Designing a minibinder against an acetoin utilization AcuB family protein

Target, an acetoin utilization AcuB family protein: MQIEEVMKRKVITVSPSTTIREARRLCQKHRIRHLPVVEGETLVGIISDRDLRDALPSVIHKEVEADDIYQHPVSSVMKKDVITIHPLDFIEEAALTLYTAKIGCLPVVSQGKLVGIVTESDILHSLVELMGVDRPSSYLKIEVDDTTGRLADVAQIIKECHVNISNVYVYPSKKKGKKNLSFRVETIDPRPIIERIEQHGFRVIWPEKLDVKHNAQEKTQQRMKAKEQNNDGSANL

Starting binder: MNEEKLKKLFVKMVEVVKENDLDDDDEVLDLLFGGVIAIMNGEVEKLYEPMKEFQEKFPEEFPDVEEELKKL

Backbone model:
Amino acid sequence: MQIEEVMKRKVITVSPSTTIREARRLCQKHRIRHLPVVEGETLVGIISDRDLRDALPSVIHKEVEADDIYQHPVSSVMKKDVITIHPLDFIEEAALTLYTAKIGCLPVVSQGKLVGIVTESDILHSLVELMGVDRPSSYLKIEVDDTTGRLADVAQIIKECHVNISNVYVYPSKKKGKKNLSFRVETIDPRPIIERIEQHGFRVIWPEKLDVKHNAQEKTQQRMKAKEQNNDGSANL
Amino acid sequence: MNEEKLKKLFVKMVEVVKENDLDDDDEVLDLLFGGVIAIMNGEVEKLYEPMKEFQEKFPEEFPDVEEELKKL
């Protein structure tokens, strides 16, 4: 999913000369925590509700000085070194950037112009929707070589099992030259799919160890039932 | 550890955050994004600690992680 699909296109902004008082009012009015600072269409800074709060003295007896500070322009306290993202970038890149830089939003810039904004909350909700765990389905994780065509190969196997894929995700492996494929398949019993994937030489990472122990217990119980029936004199003769 | 159960419980955590307007709390957002990054990297087992921390901070809004993992 690309940023242009999830970004807010109507961005509430301020100018460098906007006062701290007015910026705080806009954050409260619109229930937003971040204001891009623009000159025309050009992004020149960003300011958060935390930045606005931290610009004020923490000591109550400085109320007269606080009134003077409220009249200062946001340019005096804004962050000028703004991390941005492009509309054609992916939401996964946005999520990583937000997390690693410990910032709450990304202005979206294309050709030098502010064209949108994405927040942590927006990206979180989009990623949660992509996980698709709210449907009757099974989750599979398969390790494959990080080469062209591996996704198509595994998806073809699933197609041959006549099961719909509701979600697919590709992410890196800690092993060099490998990647992981995540499939959500619309069946409550994925065992036939898992068997077929493994028959084609692909390694199913999850479900793996728990299913092996469960399958061994089932085989033991089936052998015990077969042995009991054979002791009735019908199956072993 | 059951990765499907961990993912489902994490989705519930996200829903609780939205339903209670907790997405303006920086510590909550760090927990959520840490969980999303863990899922994206295929490290689903790392969801346990963020969810335990969230449970301890919001015990009335979010269920006991160990009990929910037993149910799922």

All structures here are computed, and each effect comes from comparing predicted interfaces rather than from measurement.

1. The first mutant carries E4D in helix 1 of the binder. The starting design has no reliably predicted binding mode, so E4 has no assignable contacts. Predicted affinity is essentially unchanged, and the starting design stays. Shortening the side chain while keeping its charge leaves the binder's placement just as uncertain.

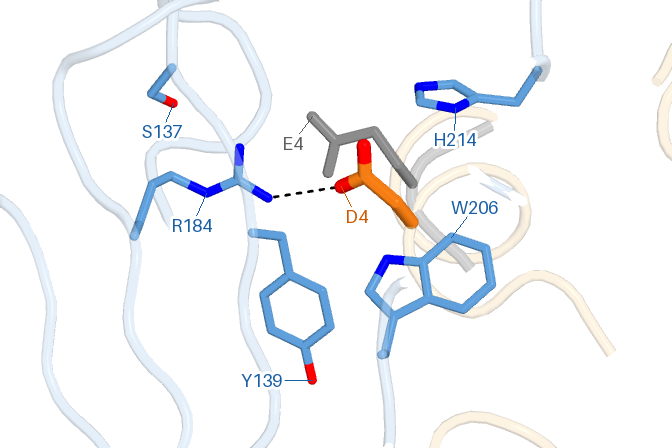
E4D near target S137, Y139, R184 and W206, with the old side chain in gray, the new one in orange and target residues in blue. Dashes in these pictures mark polar contacts in a single prediction; some don't hold up in repeat predictions, and the text doesn't count them.

2. F33D+E43F replaces an aromatic residue in binder helix 2 with an acid and does the reverse in a loop; neither original residue has a dependable partner. The mutant ranks lower and is discarded. It also lacks a settled pose, so contacts cannot explain the decline.

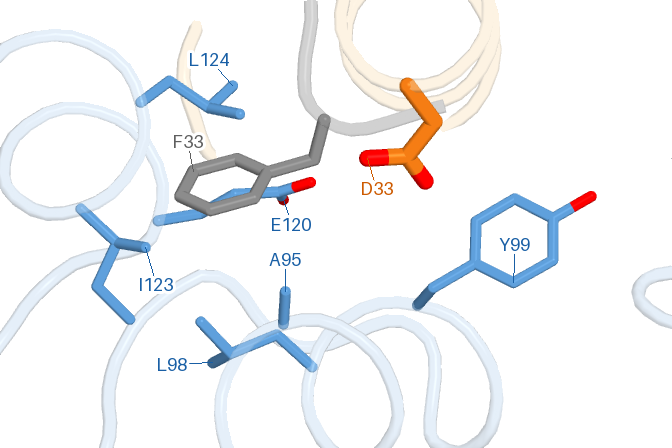
F33D with target A95, L98, Y99, E120, I123 and L124.

3. K7L+I39V alters helices 1 and 2 of the starting binder, again at positions with no assignable contacts. Predicted affinity rises, and this becomes the best design so far. A defined complex emerges, with binder L7 against target V133 and Y139 and binder V39 against target M131. Leucine plausibly suits this nonpolar patch better than charged lysine, although the two mutations cannot be credited separately.

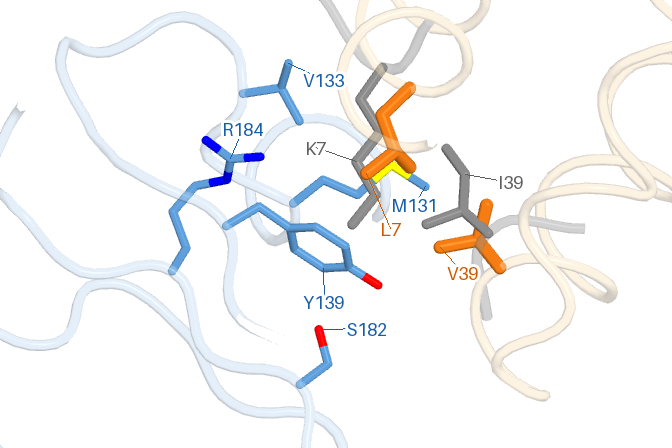
K7L+I39V with target M131, V133, Y139, S182 and R184.

4. In M40Q+V44P, the residues replaced are binder M40, which rests on target E92 and L127, and binder V44 in helix 3, which grazes target Y139. The mutant underperforms in silico and is dropped. Its pose becomes uncertain. A polar amide may fit poorly beside target L127, and proline may distort the helix; either could be responsible.

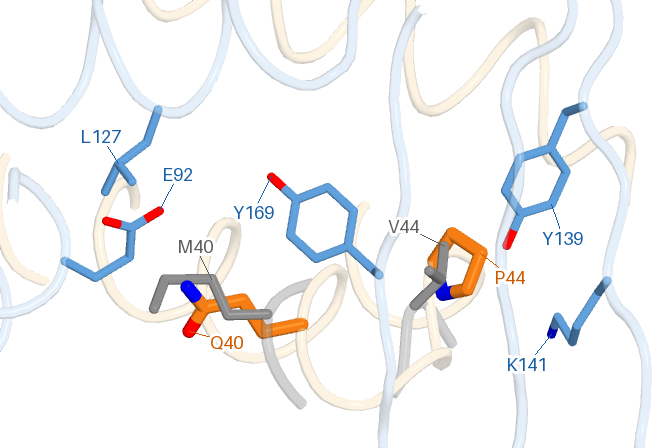
M40Q+V44P with target E92, L127, Y139, K141 and Y169.

5. F33M+M40Q pairs the same glutamine with a change at binder F33, whose ring lies among target A95, L98, Y99, E120 and L124. It ranks lower than the best design so far and is not kept. Again the binder cannot be placed reliably. Suspicion falls on M40Q, which this mutant shares with the previous one, though it is not tested alone.

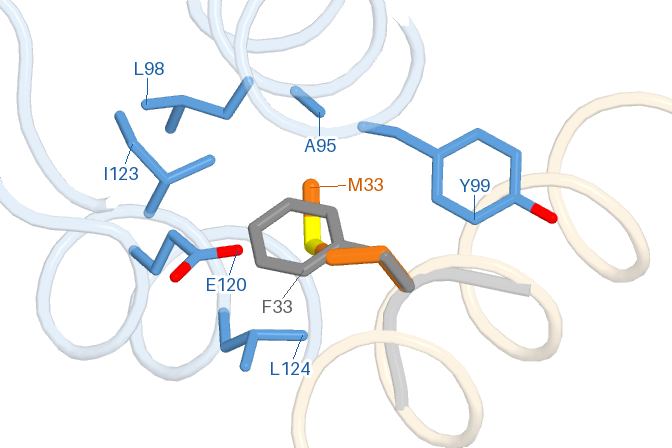
F33M, overlaid on the earlier design's pose, with target A95, L98, Y99, E120 and L124.

6. E3D+L7E changes two residues of helix 1. Binder E3 lies against target Y139, hydrogen bonds to it and forms a salt bridge with target K141, while binder L7 covers target V133 and Y139. Predicted affinity falls, so both mutations are rejected. No dependable pose remains. Aspartate may be too short for the polar contacts, and glutamate brings charge to a nonpolar patch.

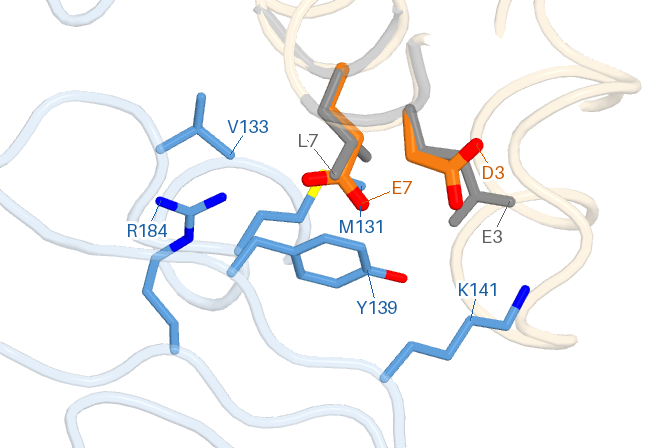
E3D+L7E, overlaid on the earlier design's pose, with target M131, V133, Y139, K141 and R184.

7. E4M+K8L makes two charged binder residues hydrophobic. E4 forms a salt bridge with target R184, and K8 leans on target V133. The mutant ranks far lower and is set aside. The model no longer settles on a binding mode. Losing the salt bridge is a plausible cause, since methionine cannot pair with arginine, but K8L may contribute.

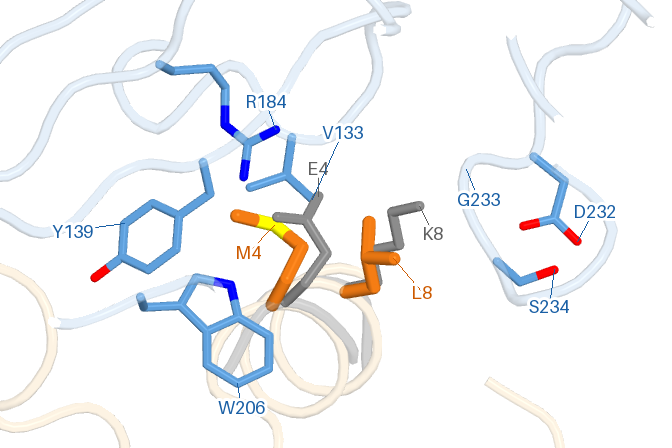
E4M+K8L, overlaid on the earlier design's pose, with target V133, Y139, R184 and W206.

8. F33M now appears alone, replacing the binder ring that contacts target A95, L98, Y99, E120 and L124. It outperforms the best design so far in silico and takes its place. Binder M33 keeps those partners except L98; elsewhere, binder M40 gains target Y169 and binder V36 loses target L124. Flexible methionine may fit this largely nonpolar site more easily than a rigid ring. The result also implicates M40Q in the decline of mutant 5.

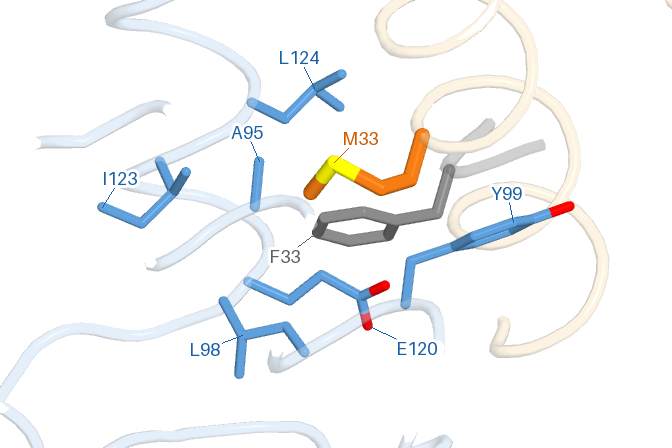
F33M with target A95, L98, Y99, E120, I123 and L124.

9. D23S+V44L changes binder D23, a loop residue hydrogen bonded to target S121, and binder V44, which only brushes target Y139. Predicted affinity falls sharply, and neither mutation is retained. Binder S23 makes only glancing contact with target R33 and S121, while binder L44 sits more fully on target Y139. Binder V36 regains target L124, but binder K8 and M40 lose target V133 and Y169, respectively. The lost hydrogen bond may matter more than the added packing, or the larger leucine may shift the binder.

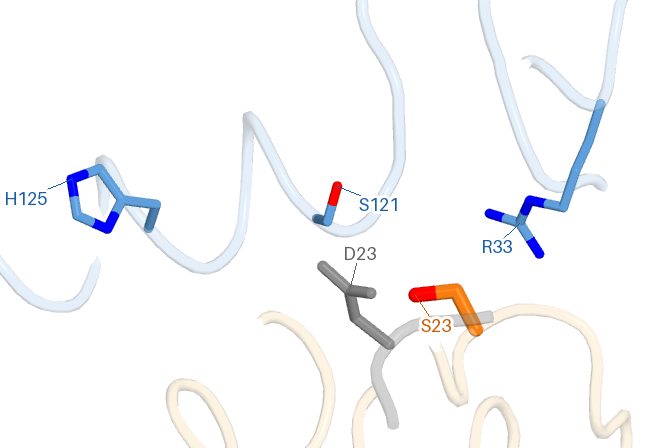
D23S with target R33, S121 and H125.

10. L7F+L29A enlarges binder L7, which sits on target V133 and Y139, and trims binder L29, which lightly touches target E120 and L124. The mutant underperforms by a wide margin in silico and is discarded. Its placement is unresolved. Phenylalanine may be too bulky for the patch, or alanine may leave helix 2 poorly supported.

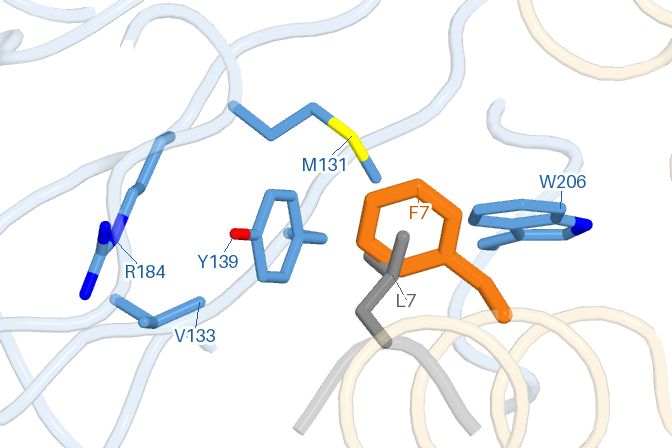
L7F with target M131, V133, Y139, R184 and W206.

11. M33Q+I37V alters neighboring turns of helix 2, where binder M33 contacts target A95, Y99, E120 and L124 and binder I37 contacts target L96 and Y99. This mutant ranks far lower and is not carried forward. Binder Q33 hydrogen bonds to target E120 and the backbone of target I103 but leaves A95 and L124, and binder V37 no longer reaches target L96. Binder V36 gains target L124, while binder E3 loses its hydrogen bond to target Y139, and binder K8 and M40 lose target V133 and Y169. The new hydrogen bonds apparently fail to repay the loss of hydrophobic contact.

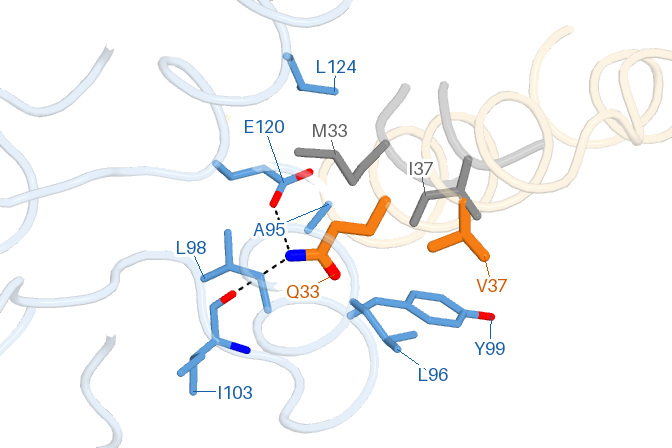
M33Q+I37V with target A95, L96, Y99, I103, E120 and L124.

12. N2D+N41F replaces binder N2, a loop residue lying on target W206, and binder N41 in helix 2, which skims target Y171. Predicted affinity rises, making this the best design so far. Binder F41 settles against target P172, whereas binder D2 has only slight contact with target W206 and binder E3 loses its hydrogen bond to target Y139. Aromatic packing against proline is a reasonable explanation, though an effect of the added negative charge cannot be excluded.

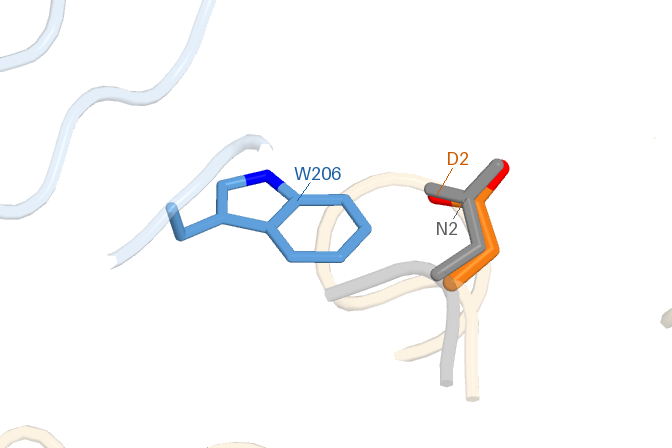
N2D beside target W206.

13. F10H+F41L changes binder F10, at the fringe of target V128 and M131, and binder F41, which rests on target P172. The mutant ranks lower, so both phenylalanines stay. Binder H10 contacts target M131, but binder L41 merely grazes target Y171, and binder D30 moves close to the like-charged target E120. Lost ring packing and charge repulsion could both contribute, as could the greater polarity of histidine.

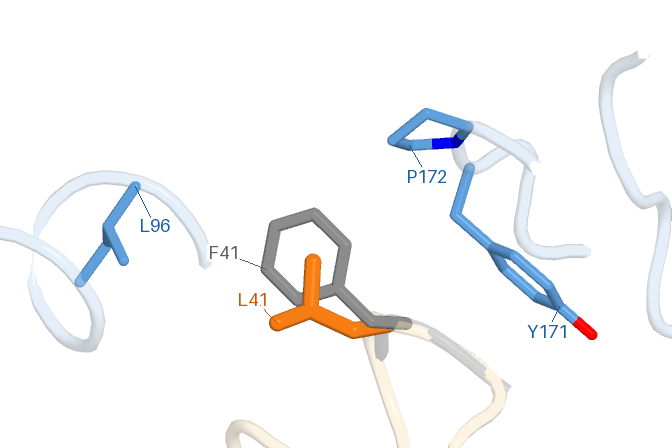
F41L with target L96, Y171 and P172.

14. L29M+V36I makes conservative changes in helix 2, where binder L29 contacts target E120 and S121 and binder V36 contacts target L127. The mutant outperforms in silico and becomes the best design so far. Binder M29 keeps target E120, and binder I36 spans target L124 and L127. Binder L7 gains target M131 and binder V14 gains target L124, while binder M33 and M40 lose target I123 and Y169. Isoleucine's extra carbon may fill the space between the target leucines, although its effect is not separated from that of L29M.

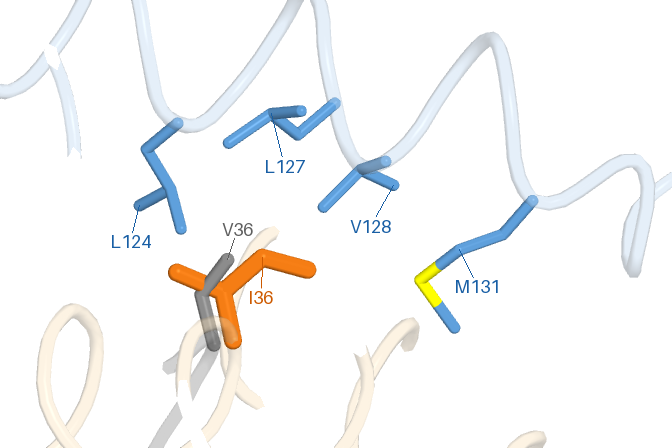
V36I with target L124, L127, V128 and M131.

15. V11W+V14L enlarges two valines of helix 1. Binder V11 meets target V128 and V133, and binder V14 meets target L124 and V128. Predicted affinity falls steeply, and the valines are retained. Binder W11 keeps only target V133, and binder L14 only target V128. Larger side chains reach fewer partners here, which suggests that this face of the helix has little spare room.

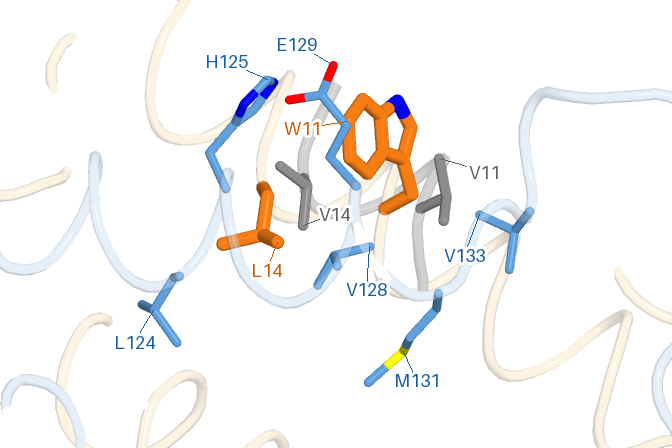
V11W+V14L with target L124, H125, V128, M131 and V133.

16. D2F+G34W places aromatic residues at binder D2, which now lies against target W206, and binder G34, which just reaches target Y99. The mutant ranks far lower and is rejected. No reliable complex is predicted. Tryptophan may not fit where glycine allows helix 2 to approach the target closely, though D2F could also be at fault.

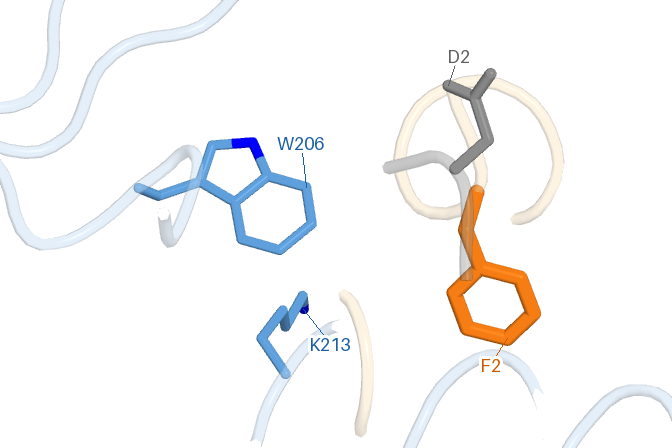
D2F with target W206 and K213.

The best design overall is mutant 14, which carries N2D+K7L+L29M+F33M+V36I+I39V+N41F. It ranks far higher than the starting design, and its interface is predicted with confidence.

Final binder: MDEEKLLKLFVKMVEVVKENDLDDDDEVMDLLMGGIIAVMFGEVEKLYEPMKEFQEKFPEEFPDVEEELKKL

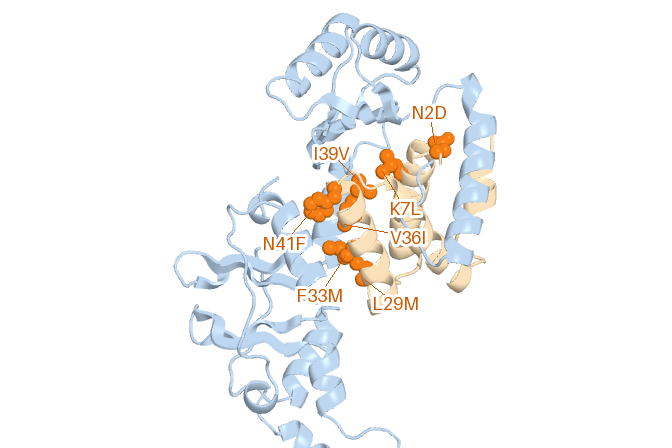
The final complex, with the target in pale blue, the binder in pale orange and side chains that differ from the start as orange spheres.

The predictions favor a binder that covers the target's nonpolar surface with moderately sized hydrophobic side chains. In binder helix 1, L7 lies on target M131, V133 and Y139, and the compact V11 and V14 follow target V133, V128 and L124. In binder helix 2, M33 sits among target A95, L98, Y99, E120 and L124; methionine's advantage over phenylalanine here is the only gain traced to a single mutation. Binder L32, I36, I37 and M40 extend this surface across target L124, L127, A95, L96 and Y99. An aromatic residue appears useful at binder position 41, though its partner shifts from target P172 to L96 in the final model.

Around this core, the predictions favor acidic side chains facing the target's basic ones: binder E3 with target K141, binder E4 with target R184, binder D26 with target R50 and binder D30 with target K102. Binder D23 also seems worth preserving. They disfavor polar or charged residues at binder positions 7, 33 and 40, added bulk at 7, 11, 14 and 34, and smaller side chains at 29 and 37. These cautions come from paired mutations, so each is an inference about what lowers predicted affinity.